Designing a minibinder against RimM

The surface this binder covered was a stretch of beta strands, the loops around them and a short helix, with exposed hydrophobic side chains lying among mostly acidic neighbours. It belonged to ribosome maturation factor RimM from Reichenbachiella. Every structure and binding outcome here was computed, not measured.

The target sequence: MTVDDCYQIGHVIKTHGLKGEVQLFLDVDNPLAYQEMESMLVQQDDSLIPFFIEHLQISASKAIAKFEEVDDIEEAKVLVASQLYLPLSVLPDLEAGEYYLHQLVGMDLYDKDNYIGKVKELFEIGPQELISVIHQEKEVLIPLKDEIIKKVDIQNNRIDADIPDGLIDIYLEDEN

The starting 75-residue minibinder: SPPISNLRLKEILKKVIKLVKALIKEGNSEELKELAEEAEKFADREDNDEEIKEMISKMMDIILKYLEEESEEEQ

The predicted pose of the binder on its target:
Amino acid sequence: MTVDDCYQIGHVIKTHGLKGEVQLFLDVDNPLAYQEMESMLVQQDDSLIPFFIEHLQISASKAIAKFEEVDDIEEAKVLVASQLYLPLSVLPDLEAGEYYLHQLVGMDLYDKDNYIGKVKELFEIGPQELISVIHQEKEVLIPLKDEIIKKVDIQNNRIDADIPDGLIDIYLEDEN
Amino acid sequence: SPPISNLRLKEILKKVIKLVKALIKEGNSEELKELAEEAEKFADREDNDEEIKEMISKMMDIILKYLEEESEEEQ
């Protein structure tokens, strides 16, 4: 399993108590989505080593974790500063209507039930994201906003939008 | 995903400037005219991706506001 198959989620900050617990920093968008994870990969030298979780208590971006086979402070000290990973295959399940941004690339975009094209790129432009779609051989840039993007259906690879009238037309008027 | 390149940011900026200019032709808005003038200053600049991103974001918000107002007036 290579680093490309894994997602970095944080690191071990310090030991916690005398019985093997550690404090983690979870460098992720929604730490609570990881509440039910059963294991994680801990980087030791050049290797990612699986550690199974007995207990995990998340508070904001920090957590107290008890790993199996880590039962005293000396064993916990070995883990301090270690980087933490998960396989991409175990990304947390999302609630209905939620999605990861990278999932949008390659999805079919519809505007008021009219097919526009496939999402080519997603750009993070400060506080906003823009979706790039090729429509009628022109690049159309659409803001990723709740007022515009109404539904994202991962299973059917479909995005339903309500794009403001006139926006697409302006891109189509561009000769080159 | 890799970070957006400066070249790509400038391509996006130029597209958004064209959108603003098209809206000026449809209406007489001083806000849009000032916005287009300000944005054109960034088109040839080197080396400030964050300022270009901020300008693109500001311009898109104004474009959407203008298009939304036109839609409401048609109703």
């Amino acid at each position: 399993m290579t680093v490309d198959d894994c997602y970095q989620i944080g690191h071990v900050i310090k030991t916690h108590g005398l019985k093997g617990e550690v404090q983690l920093f979870l460098d992720v968008d929604n730490p609570l989505a990881y509440q039910e994870m059963e294991s994680m990969l801990v980087q030791q030298d050049d290797s990612l080593i699986p550690f199974f979780i007995e207990h995990l208590q998340i508070s904001a971006s920090k957590a107290i974790a008890k790993f199996e086979e880590v039962d005293d402070i000396e064993e916990a000290k070995v883990l301090v500063a270690s980087q933490l990973y998960l396989p991409l295959s175990v990304l947390p399940d999302l609630e209905a209507g939620e999605y990861y941004l990278h999932q949008l690339v390659g999805m079919d975009l519809y505007d008021k039930d009219n097919y526009i094209g496939k999402v080519k790129e997603l750009f993070e432009i400060g506080p906003q994201e823009l979706i790039s779609v090729i429509h009628q051989e022109k690049e159309v840039l659409i803001p990723l906003k709740d007022e515009i993007i109404k539904k994202v259906d991962i299973q059917n690879n479909r995005i339903d939008a309500d794009i403001p009238d006139g926006l697409i037309d302006i891109y189509l008027e561009d000769e080159n | 995903s890799p970070p957006i390149s400066n070249l790509r940011l400038k391509e996006i900026l130029k597209k958004v400037i064209k959108l603003v200019k098209a809206l000026i032709k449809e209406g007489n808005s001083e806000e849009l005219k000032e916005l287009a003038e300000e944005a054109e200053k960034f088109a040839d600049r080197e080396d400030n991706d964050e300022e270009i991103k901020e300008m693109i974001s500001k311009m898109m918000d104004i474009i959407l506001k203008y298009l939304e107002e036109e839609s409401e007036e048609e109703q």

The binder's first helix ran from target F123 and L141 on the strands to I170 and Y171 on the helix. Its third helix lay across target I125, Q128 and P143. Throughout, residues numbered above 100 are the target's and the rest are the binder's. Each mutant was built from and compared with the best design so far, called the parent sequence.

The mutant with L9I, K15E and S57L was a weaker predicted hit than the parent sequence. K15 had formed a salt bridge with target E139 and rested on L141, and glutamate did neither, plausibly because E139 repelled it. L57 traded serine's hydrogen bonds to Q128 for packing around that loop, while position 9 lost only a glancing touch on I125.

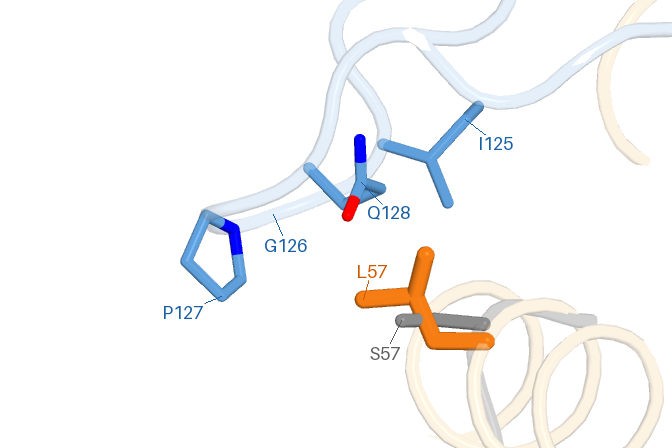
S57L beside target I125, G126, P127 and Q128, with the old side chain gray, the new one orange and target residues blue. Only one of the repeated predictions is pictured each time, with dashes for its possible hydrogen bonds; the text goes by what most predictions agree on, which may be fewer bonds.

After I4F, R8P and L19T, the binder showed a large loss in predicted affinity. Proline removed R8's salt bridges to target E121 and E139, and may also have disturbed the first helix. Positions 4 and 8 both came away from F123, and T19 kept I170 but lost Y171.

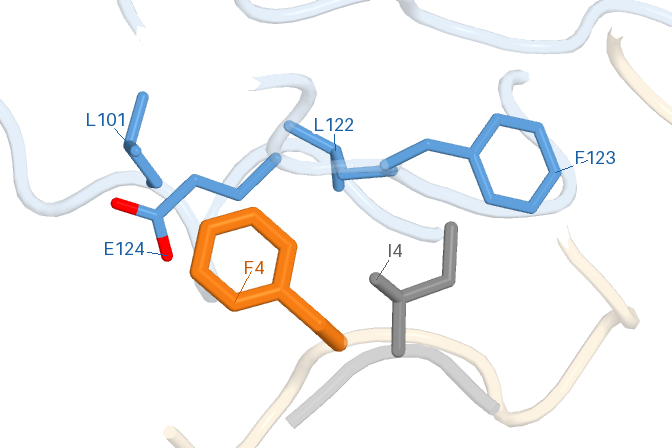
I4F near target L101, L122, F123 and E124, with the old binder laid onto the new pose.

With M60A and L67I, the modelled binder gripped the target worse. Alanine touched Q128 instead of methionine's partner P143, and I67 kept P164 but lost L167. The hydrogen bonds from S57 to Q128 and the salt bridge from D61 to K145 also went, suggesting that the third helix sat less snugly.

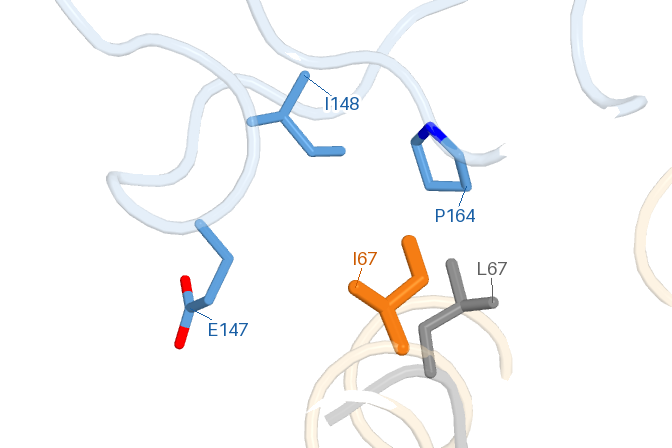
L67I near target E147, I148 and P164, with the old binder laid onto the new pose.

The L9Y, I12M and L67E mutant was predicted to lose a great deal of affinity. It could not be placed reliably on the target, so there were no new contacts to interpret. L67 had rested on nonpolar P164 and L167, probably poor company for a charge.

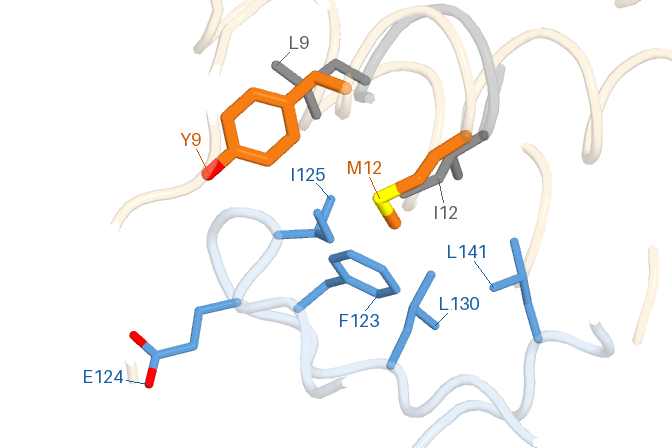
I12M and L9Y with target F123, E124, I125, L130 and L141.

Together, L19F and S57T made predicted binding far worse. Phenylalanine lay against target L167 and I170, giving up leucine's contact with Y171. Threonine hydrogen-bonded to the backbone of I125 and touched P127, but lost serine's bonds to Q128. Either shift could have been responsible.

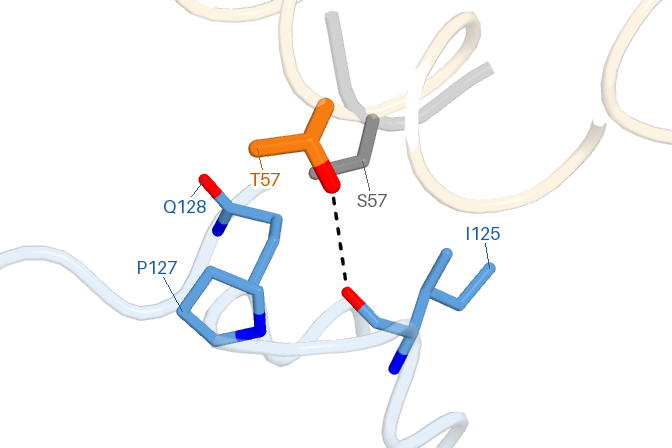
S57T beside target I125, P127 and Q128.

The mutant carrying K15R, K53V and L67V was a far weaker computed hit. Arginine reached Y171 and the backbone of E139 but lacked lysine's salt bridge. V53 still met I125, whereas V67 exchanged L167 for I148. D61 also lost its salt bridge to K145, so both helices had given up charge pairing.

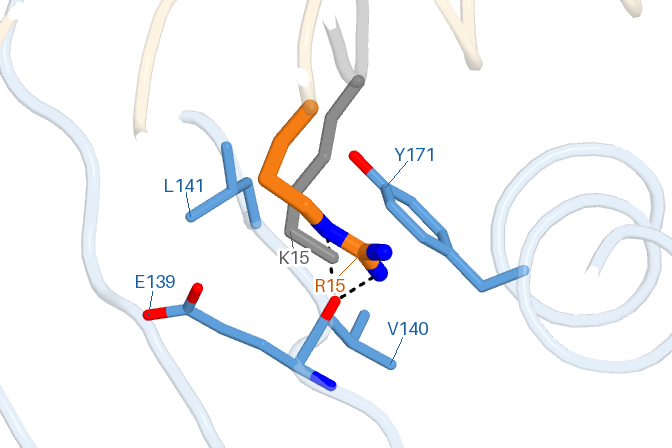
K15R among target E139, V140, L141 and Y171.

After K15I, K21R and A22V, the binder showed a gain in predicted affinity, and this became the parent sequence. I15 gave up the salt bridge but packed against E139, L141 and now Y171, suggesting that a hydrophobic side chain suited this spot. R21 reached target E175, where lysine had made no lasting contact, and V22 offered I170 more nonpolar surface than alanine had. Their separate contributions were unknown.

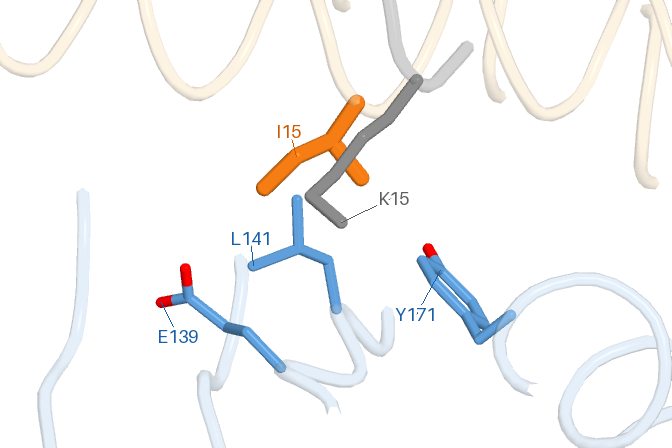
K15I with target E139, L141 and Y171.

With I4V, L23M and L64F, the binder was expected to grip the target worse. V4 and M23 kept the old partners, F123 and I170 respectively. F64 stayed on P143 and I148, left K145, and reached P164 and L167. The contacts did not clearly explain the loss.

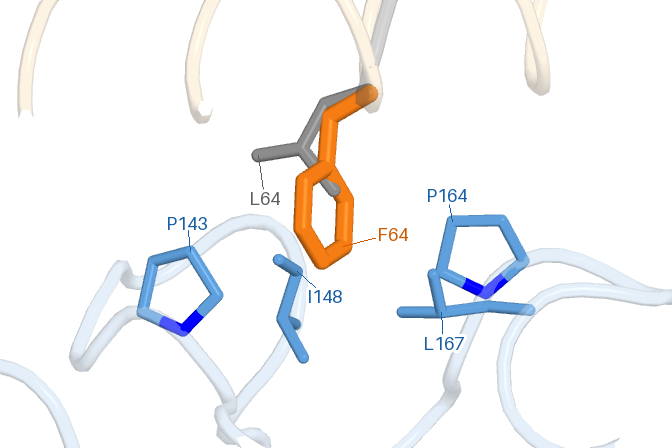
L64F among target P143, I148, P164 and L167, with the old binder laid onto the new pose.

The R8H, L19Y and E26R mutant lost much of its predicted affinity. Y19 added a hydrogen bond to Y171, and R26 turned a like-charge encounter with E173 into a salt bridge. Histidine, however, kept only F123 and dropped the bridges to E121 and E139. That loss, or the bulk of a ring at position 19, may have outweighed the new bonds.

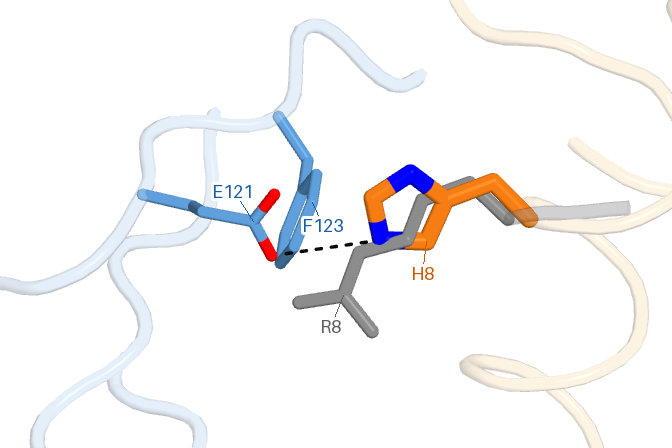
R8H beside target E121 and F123, with the old binder laid onto the new pose.

The changes I12L, K18N and L19A improved predicted binding, and all were carried forward. L12 spanned target F123 and L141, where the parent's isoleucine met only F123. K18 had sat near the positive K138, while neutral N18 hydrogen-bonded to the backbone of E173 and E175. A19 still touched I170 and Y171, and binder I63 now reached I170, perhaps because the smaller side chain allowed a closer fit.

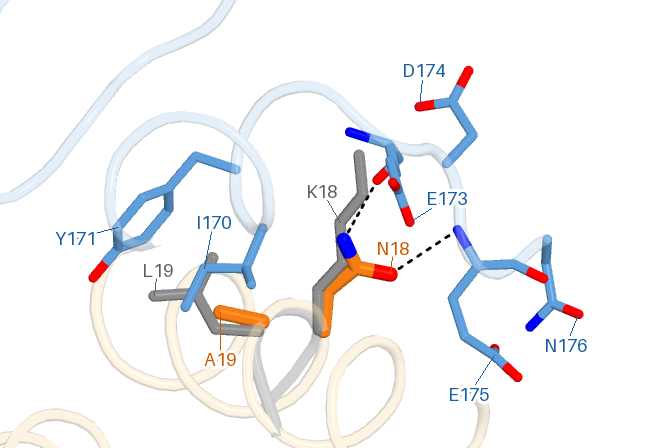
K18N and L19A near target I170, Y171 and E173 to N176, with the old binder laid onto the new pose.

The mutant with S1D, R8E and A19L was a far weaker predicted hit than its parent sequence. E8 put a negative charge beside target E121, replacing arginine's salt bridges with probable repulsion. Restoring leucine at 19 added no partners, and nearby I15 lost E139 and Y171. Position 1 remained off the interface.

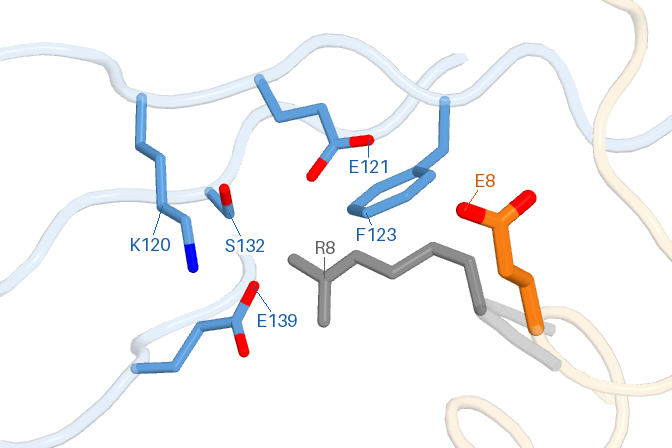
R8E among target K120, E121, F123, S132 and E139.

After V22L and S57N, computed affinity was about level with the parent sequence, which was retained. Leucine met I170 and E173, as valine had. Asparagine preserved hydrogen bonding to Q128 and added bonds to the backbone of I125 and G126. Extra hydrogen bonds can yield little, since polar groups must shed water to form them.

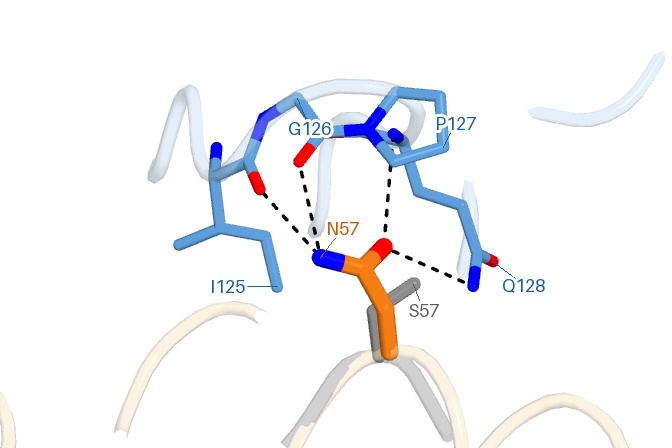
S57N beside target I125, G126, P127 and Q128.

With P2N, N18R and E26Q, the modelled grip was about the same, and the changes were not kept. R18 exchanged backbone hydrogen bonds for a salt bridge to D174, but brought positive charge back near K138. Q26 hydrogen-bonded to E173 in place of a like-charge pairing, and position 2 stayed clear of the target. Gains and costs may have cancelled.

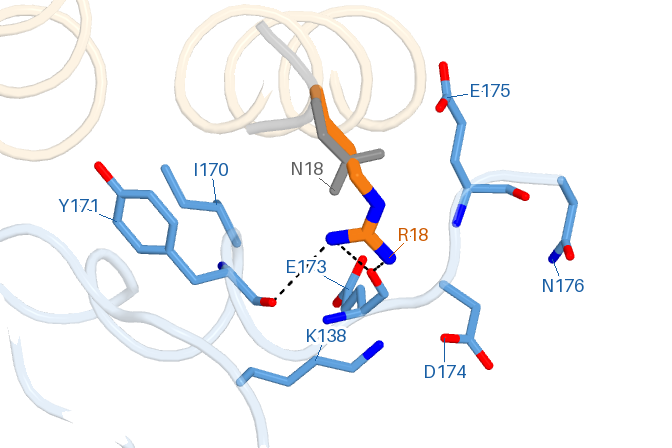
N18R with target K138, I170, Y171 and E173 to N176.

The K25R and E37R mutant roughly kept the predicted affinity of the parent sequence and did not replace it. R25 swapped lysine's hold on target E175 for a salt bridge to E173, apparently an even trade. Position 37, on the second helix, had no stable target contact either way.

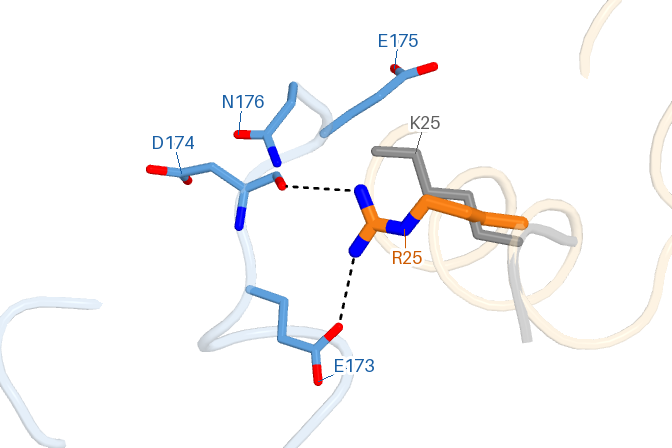
K25R beside target E173, D174, E175 and N176.

V16L and E70Q made predicted binding better, giving a new parent sequence. Valine had only grazed target L141, while the longer leucine settled against both L141 and Y171. M60 also gained L141 and L64 gained L167, though I63 left I170. Position 70 stayed off the interface, so fuller hydrophobic packing was the likelier explanation, although V16L was never tried alone.

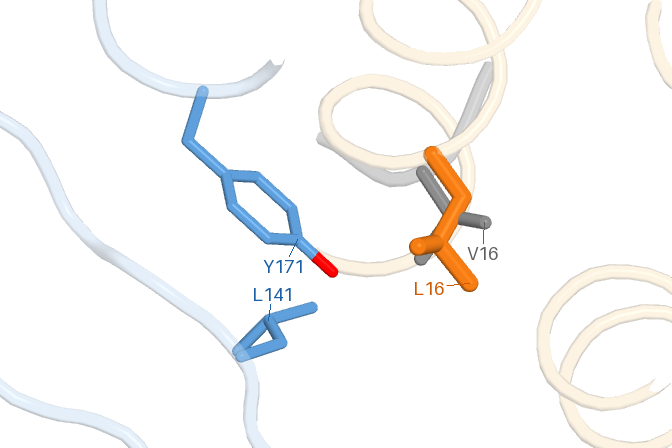
V16L with target L141 and Y171.

The mutant with R8Y, L12I and M60F was a far weaker computed hit. Tyrosine lost arginine's salt bridges and its contact with F123. I12 and F60 kept the old partners, but L16 slipped off L141 and A19 off Y171, hinting that the surrounding packing had loosened too.

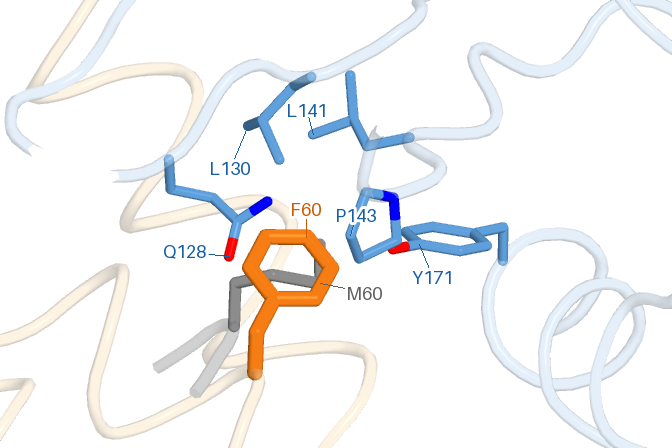
M60F among target Q128, L130, L141, P143 and Y171.

After V22Y, K25R and S57K, the binder showed a large loss in predicted affinity. It also sat differently: position 22 moved from target I170 and E173 to G126 and P127, position 57 moved from Q128 to I170 and Y171, and position 25 lost contact. Since K25R had been tolerated earlier, the bulky newcomers at 22 and 57 were the likelier causes.

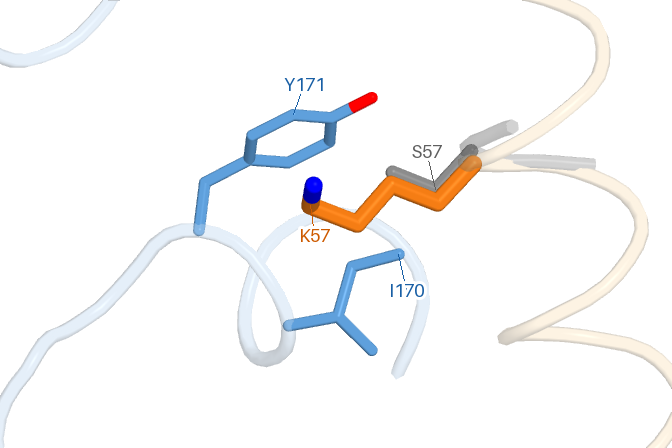
S57K near target I170 and Y171, with the old binder laid onto the new pose.

The best design overall carried I12L, K15I, V16L, K18N, L19A, K21R, A22V and E70Q. It was predicted to bind far better than the starting design, with a confidently modelled interface.

Its sequence: SPPISNLRLKELLKILINAVRVLIKEGNSEELKELAEEAEKFADREDNDEEIKEMISKMMDIILKYLEEQSEEEQ

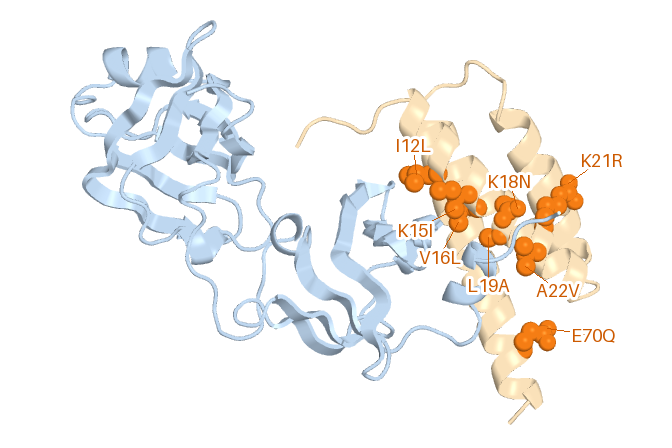
The final complex, with the target pale blue, the binder pale orange and the side chains that differ from the start as orange spheres.

Because changes always came in groups, the lessons for single positions were inferences. The predictions favored a hydrophobic face on the first helix, with L12, I15, L16 and a small A19 covering target F123, L141, I170 and Y171, and valine or leucine at 22. They also favored arginine at 8, paired with E121 and E139, as every mutant that replaced it fared far worse. Positions 18, 25 and 26, facing the target's acidic tail, accepted alternative polar side chains.

On the third helix, the predictions favored serine or asparagine at 57 to hydrogen-bond with Q128, aspartate at 61 to pair with K145, and M60, L64 and L67 over the nonpolar surface around P143 and L167. The choices to avoid, seen only in mutants with weaker predicted binding, were aromatic rings at 19, 22, 60 or 64, glutamate or arginine at 15, beta-branched or acidic side chains at 67, and anything at 57 that gave up the hydrogen bonds to Q128.